Client: The target is the proteinase inhibitor I42 chagasin domain-containing protein from Flavobacteriales.

Target sequence: MPREDLLEVEVVDPIIESKSEIKPILHEEKQTVVHCSMPCQIGMGARIWKSTYLITDGGTKIPLLFWDGISQAPYWTIIEHNGFFKFTLFFGGLPNDCKTFTLKEEIPEPGGFEVKGIRRNKSDVYRVTVI

Starting minibinder: PEYLIHRADSLEELKEAMRRIPERLQMHAIPMPSYEENGKIKFKILIPKEYYTEEELRELRELFERLR

Predicted complex (target, then binder):
């Protein structure tokens, strides 16, 4: 058995270089992060519905994947201060050709929040006020 | 819209009342502040009757009565 099979031992290596490694990491899952502020008064409730979407300018609904700092419906976070209540929503990635989108909470009653016309930025991290 | 209303004198009473509502009845129960004319802040839970059956409303009334 030739030992050159072991030279990669290479060894060599750094070379290998080999391109194809070989960067599976170049494939990353994209996400969109929306930091929300909601004007609030002590005693108000806040909650997020899983039927909350980013709606692209092409009409595609991007799903909500995770939320932080707020209860999922039907449960309420009871707000214990006046001012602004802050929470963060994590969505699937926006398509590469999306230039603007809408944050929309679809709920089985009147009053879900909607923020239209959010312009795409480079980071896909946004700060919005919801009412 | 017509509401069943439960009133609470403190934030802790509001939180306890909300906690006591069964999960299946939480869907349309709405906590909020209730401001008195003297500027004192109290609290309430609004139950919009149109979203509940009469049996569910009776259950909520009995629950709130036990909290008084």
């Amino acid at each position: 058995m030739p030992r050159e099979d072991l030279l990669e031992v290479e060894v060599v290596d750094p070379i290998i270089e080999s391109k194809s490694e070989i960067k599976p990491i170049l494939h990353e899952e994209k996400q969109t992060v929306v930091h929300c502020s909601m004007p609030c008064q002590i005693g108000m409730g806040a909650r997020i519905w899983k039927s909350t979407y980013l709606i692209t300018d092409g009409g595609t609904k991007i799903p909500l994947l995770f939320w932080d700092g707020i209860s999922q419906a039907p449960y309420w976070t009871i707000i214990e201060h006046n001012g602004f209540f802050k929470f963060t929503l994590f969505f699937g990635g926006l398509p590469n050709d999306c230039k603007t989108f809408t944050l929309k909470e679809e709920i089985p009653e009147p009053g879900g929040f909607e923020v239209k016309g959010i312009r795409r930025n480079k980071s896909d991290v946004y700060r919005v006020t919801v009412i | 819209p017509e509401y069943l209303i439960h009133r609470a004198d403190s934030l802790e009473e509001l939180k306890e009342a909300m906690r006591r509502i069964p999960e299946r009845l939480q869907m349309h129960a709405i906590p909020m502040p209730s401001y008195e004319e003297n500027g004192k802040i109290k609290f309430k839970i609004l139950i919009p009757k149109e979203y509940y059956t009469e049996e569910e409303l009776r259950e909520l009334r009995e629950l709130f009565e036990r909290l008084r």

Consultant: All structures and outcomes here are computational, so each verdict comes from a predicted complex and not from an assay.

Client: What happens with K15R, P31T and P33H in the binder?

Consultant: Predicted affinity falls. R15 keeps the lysine's packing on target I78 and its salt bridge to target E80. But T31 gives up the proline's packing on target W76 and I78, and H33 only grazes target G43, where P33 rests on G43 and M44. Backbone hydrogen bonds from binder A29 and M32 also disappear. The proline replacements are the likelier cause, though this mutant cannot separate the mutations.

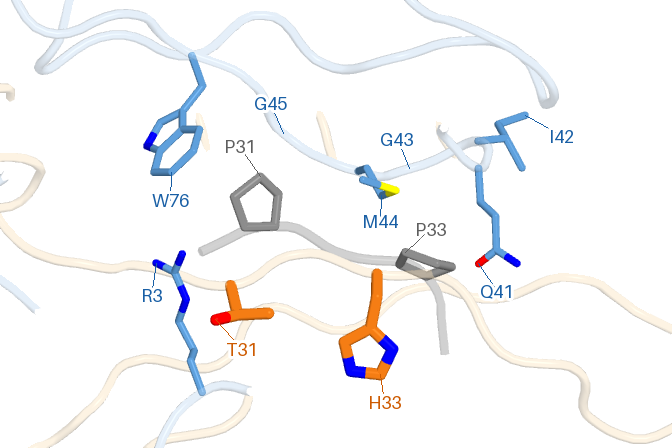
Binder P33H and P31T near target Q41 to G45 and W76, with old side chains gray, new ones orange and target residues blue. Only one of the repeated predictions is pictured each time, with dashes for its possible hydrogen bonds; the discussion ignores those that don't recur across predictions.

Client: What about L11H, H28R and Y51M?

Consultant: The modelled interaction gets much weaker, with no reliable placement of the binder. In the starting design, L11 in the first helix lies against target I42 and E80, and loop residue H28 hydrogen-bonds to target E109, while Y51 is peripheral. A polar histidine may suit the leucine's contact poorly, but the individual effects are unknown.

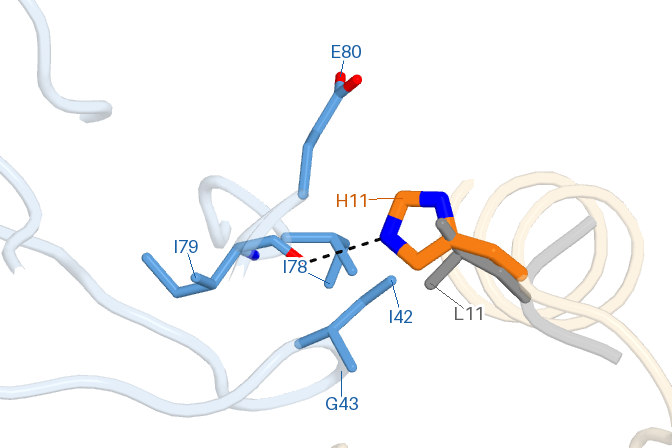
Binder L11H beside target I42, G43, I78, I79 and E80.

Client: And M18I alone?

Consultant: It is predicted to bind more tightly and becomes the best design so far. Both side chains pack on target W76 from the first helix, and binder M27 loses its contact with target P74. The contacts do not explain the gain, though a stiffer, branched hydrophobe may settle against the tryptophan more readily than flexible methionine.

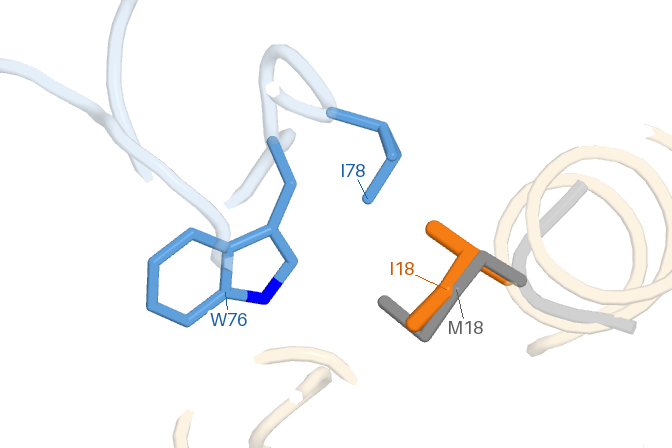
Binder M18I next to target W76 and I78.

Client: With I18 in place, how do Q26Y, M32F and Y35F fare?

Consultant: They are strongly disfavored by the calculation, which finds no dependable complex. Binder Q26 ordinarily packs on target P74 and makes a backbone hydrogen bond to target R47. In the second strand, M32 pairs its backbone with target G43, and Y35 hydrogen-bonds to target Q41. Phenylalanine lacks the tyrosine's hydroxyl, and the new rings at 26 and 32 may crowd their surroundings.

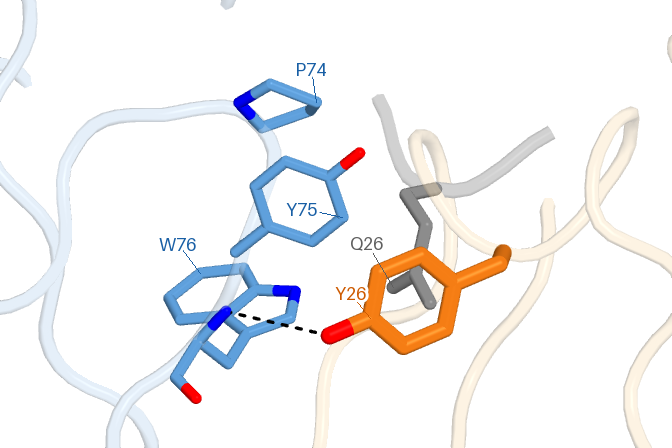
Binder Q26Y near target P74, Y75 and W76.

Client: What does Q26M do by itself?

Consultant: Predicted affinity falls sharply. M26 makes a backbone hydrogen bond to target W76 in place of the glutamine's contacts with R47 and P74. The binder's second strand gains contacts with target Q41, I42 and G45, but helix residues L14, K15 and I18 lose their packing on target G43, I78 and W76. The loosened helix may account for the drop.

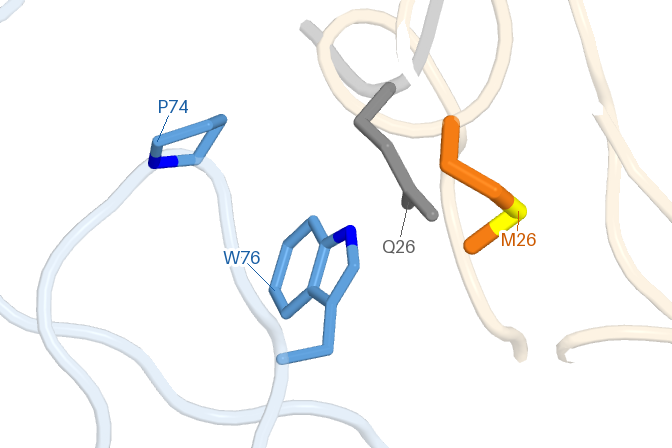
Binder Q26M beside target P74 and W76.

Client: How about E23L, Y35R and I41V?

Consultant: This mutant is predicted to bind far more weakly, and its position on the target is uncertain. Binder E23, in a loop, packs on target P74 and Y75 and hydrogen-bonds to Y75, which a leucine side chain cannot do. The other mutations alter binder Y35's link to target Q41 and shorten binder I41, which touches target I42. Any of them could contribute.

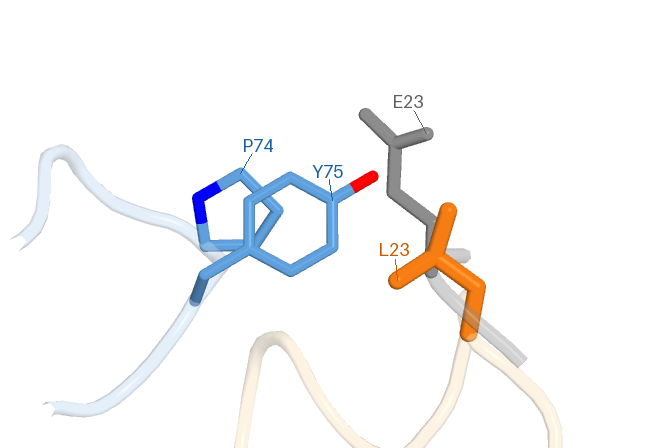
Binder E23L near target P74 and Y75.

Client: What comes of P31H alone?

Consultant: It is computed to be highly unfavorable, leaving no credible binding arrangement. Binder P31, in the second strand, nestles against target W76 and I78. Since this is the only mutation, I infer that the site prefers proline's compact, nonpolar ring and restrained backbone to a larger, polar histidine.

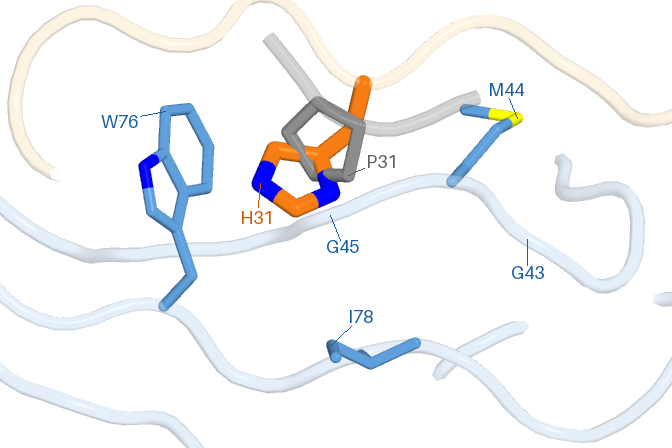
Binder P31H among target G43, M44, G45, W76 and I78.

Client: And P31V, P33V and I45L?

Consultant: The modelled interaction gets weaker. Neither valine holds a steady contact, whereas the prolines pack on target W76, I78 and G43. Binder A29 also loses its backbone hydrogen bond to target W76, and position 45 has no lasting target contact with either side chain. Being small and hydrophobic seems insufficient to replace the prolines, so their shape may matter.

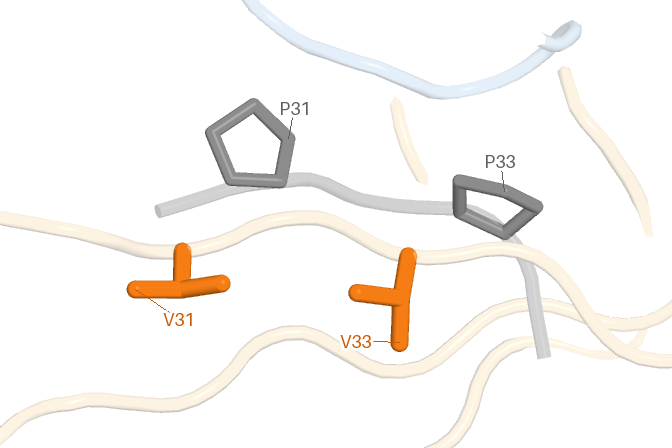
Binder P31V and P33V, with the old binder laid onto the new pose and no target residue near enough to draw.

Client: What is the result for K15P, A29S and I41L?

Consultant: Predicted affinity drops steeply, and no trustworthy complex emerges. Proline at binder position 15 cannot form the salt bridge to target E80, and it tends to break helices. That makes it a plausible culprit, but A29S also changes a residue whose backbone bonds to target W76, and I41L reshapes one touching target I42.

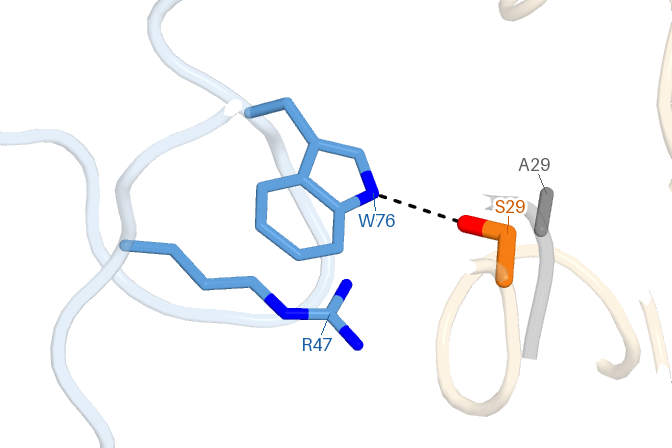
Binder A29S near target R47 and W76.

Client: What about M27E, P31K and P33G?

Consultant: The calculation strongly disfavors them, and the binder shifts. Loop residue M27 packs on target W49 and makes a backbone hydrogen bond to target R47, while charged E27 merely brushes both. K31 loses the packing on target W76 and I78, and binder E23 lets go of target Y75. New backbone bonds, including one from G33 to target G43, apparently cannot make up for the lost packing.

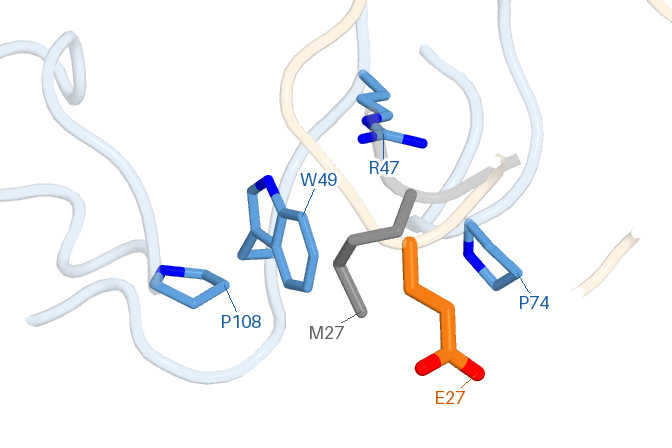
Binder M27E with target R47, W49, P74 and P108.

Client: How do Q26M, E56T and R68Q behave together?

Consultant: Predicted affinity rises, making this the best design so far. Here M26 keeps the backbone bond to target R47 and the packing on P74, and adds packing on W76, a suitable partner for a nonpolar side chain. Binder S34 gains backbone pairing with target I42, while M32 loses its pairing with target G43 and Y35 its bond to target Q41.

Q26M alone is strongly disfavored, so its effect seems to depend on E56T, R68Q or both. Neither position steadily touches the target, and the contacts do not explain their influence. All three mutations carry forward.

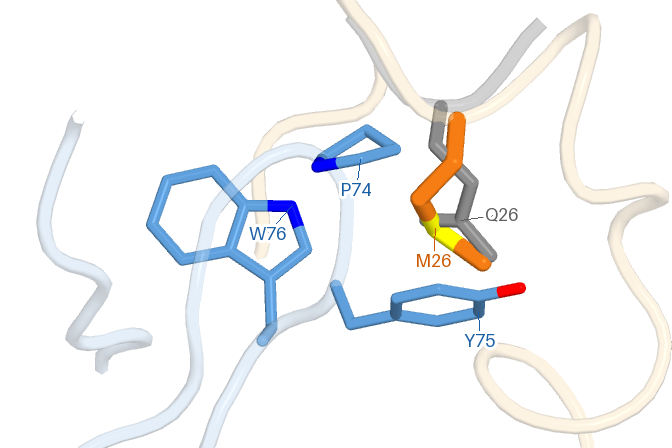
Binder Q26M alongside target P74, Y75 and W76.

Client: From that design, what do L11F, I30V and P33D give?

Consultant: The modelled interaction becomes far weaker, without a convincing docked structure. Phenylalanine may be too bulky for L11's place against target I42 and E80. Aspartate introduces a charge where binder P33 now packs on target Q41 and M44. Binder I30 only skims target W76, so it is a less obvious suspect.

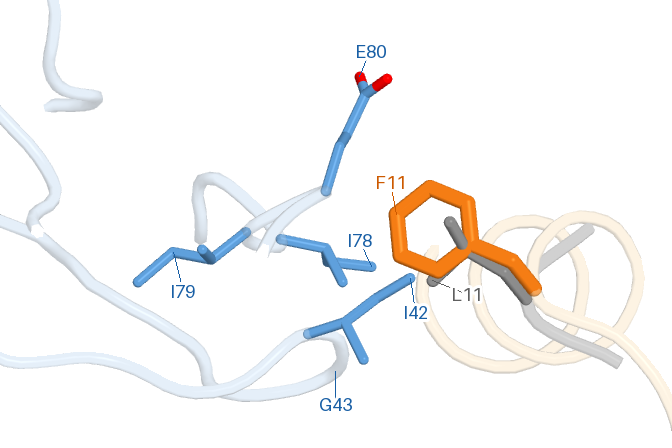
Binder L11F near target I42, G43, I78, I79 and E80.

Client: And L11N, A29F and Y51F?

Consultant: Binding is predicted to be much weaker, and the binder cannot be placed with confidence. Asparagine makes the contact with target I42 polar, and phenylalanine adds bulk where the backbone of binder A29 approaches target W76. Binder Y51 hardly reaches target P110. Histidine, phenylalanine and asparagine at 11 all appear in disfavored mutants, which suggests a preference for leucine, although none is tested alone.

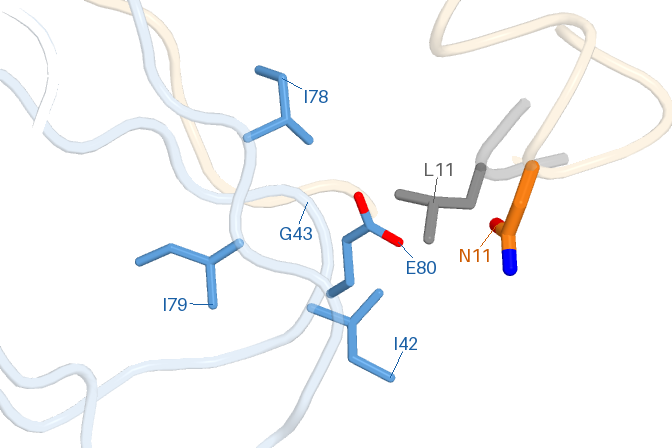
Binder L11N near target I42, G43, I78, I79 and E80, with the mutant laid onto the earlier design's pose.

Client: What happens with M26F, M32F and F43L?

Consultant: These are computed to be very unfavorable, and the predicted placement is unreliable. Binder F43, in the third strand, covers target I42 and G43, and leucine offers less surface for that. Rigid rings may also fit poorly where flexible M26 meets target P74 and W76, or where M32 lightly touches target I42 to M44. The causes remain entangled.

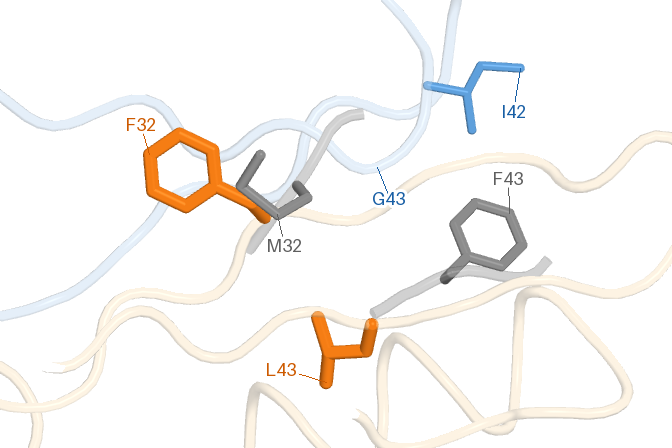
Binder M32F and F43L beside target I42 and G43, with the mutant laid onto the earlier design's pose.

Client: How about K15Y, P33H and S34M?

Consultant: Predicted affinity falls a long way, with no well-defined complex. Tyrosine lacks the charge for the salt bridge to target E80, and histidine replaces the proline lying on target Q41 and M44. Methionine cannot reproduce the hydrogen bond from the side chain of binder S34 to the backbone of target I42. Each could weaken the fit.

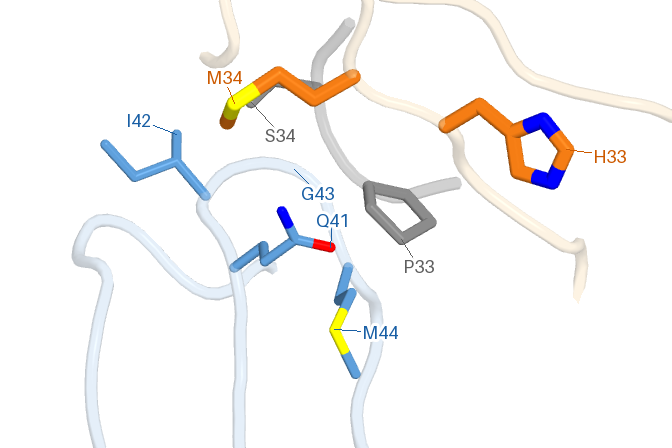
Binder P33H and S34M near target Q41 to M44, with the mutant laid onto the earlier design's pose.

Client: What do K15E, E23D and A29V do?

Consultant: The mutant is predicted to bind more weakly. Binder D23 preserves the hydrogen bond and packing with target Y75, and V29 keeps the backbone bond to target W76. E15 still packs on target I78, but it puts a negative charge near target E80 where there was a salt bridge. That repulsion is the likeliest explanation, though it is not isolated.

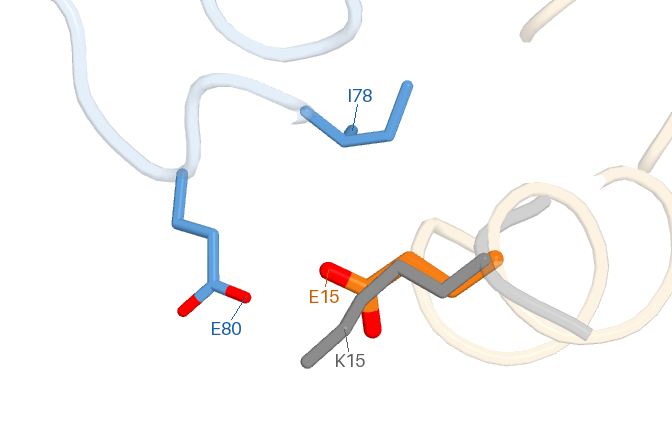
Binder K15E beside target I78 and E80.

Client: And P33G on its own?

Consultant: The modelled interaction gets much weaker. Binder G33 pairs its backbone with target G43, and P31 does so with target G45. However, the proline's packing on target Q41 and M44 is gone, as is the side-chain bond from binder S34 to target I42. The ring's packing and rigidity seem to be worth more than the added hydrogen bonds.

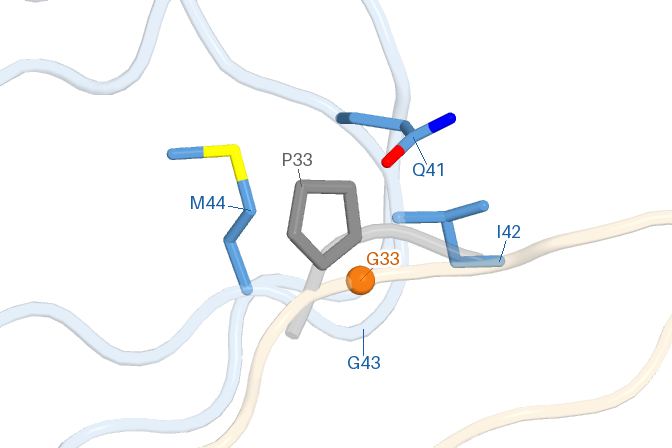
Binder P33G along target Q41, I42, G43 and M44.

Client: What about S10T, I41L and L46E?

Consultant: They are favored by the calculation, giving a new best design so far. Binder L41 just reaches target I42, where the isoleucine had no steady contact by this stage. Positions 10 and 46 make no lasting target contact before or after. So small a change does not explain the gain, and no single mutation can take credit.

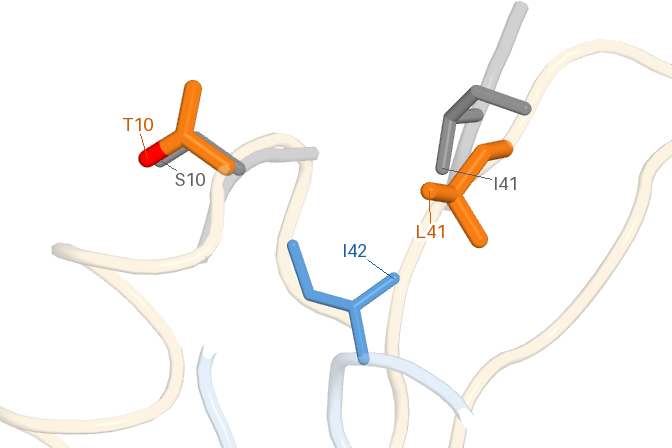
Binder I41L and S10T, shown with target I42.

Client: Which design is best overall?

Consultant: That last mutant, which carries S10T, M18I, Q26M, I41L, L46E, E56T and R68Q. It is predicted to bind far more tightly than the starting design, and its interface is modelled with confidence.

Final sequence: PEYLIHRADTLEELKEAIRRIPERLMMHAIPMPSYEENGKLKFKIEIPKEYYTEETLRELRELFERLQ

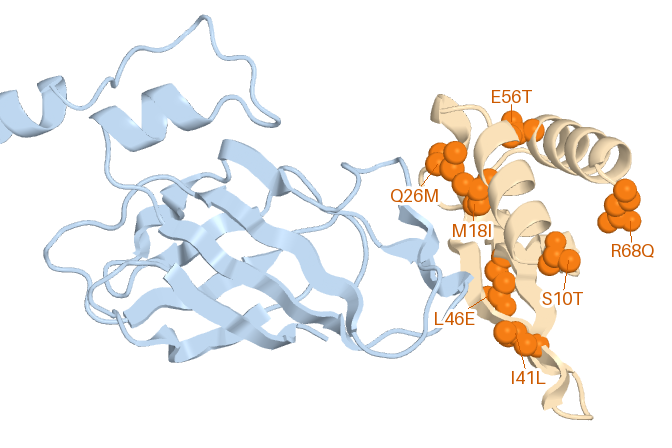
The whole final complex, with the target pale blue, the binder pale orange and side chains that differ from the start as orange spheres.

Client: What does this target want from a binder?

Consultant: The predictions favor nonpolar packing on target I42 to M44, W76 and I78, edged by polar contacts. The clearest preferences are for binder P31 against target W76 and I78, and binder P33 against target G43 and M44, since a lone replacement of either is strongly disfavored. Binder L11, L14 and F43 supply hydrophobic cover for target I42 and G43. Isoleucine is favored over methionine at binder position 18, although it has no steady contact in the final model.

With less certainty, the predictions favor a positive side chain at binder position 15 facing target E80, an acidic one at 23 bonding to target Y75, and H28 bonding to target E109. Binder M27 packs on target W49, and M26 covers target P74 to W76, though M26 is favored only alongside the E56T and R68Q pair. The backbones of binder M27, A29 and M32 bond to target R47, W76 and G43.

The calculations argue against replacing the two prolines. From combined mutations, they also caution against a negative charge at binder position 15 or 27, polar or bulky residues at 11, and aromatic rings at 26, 29 or 32.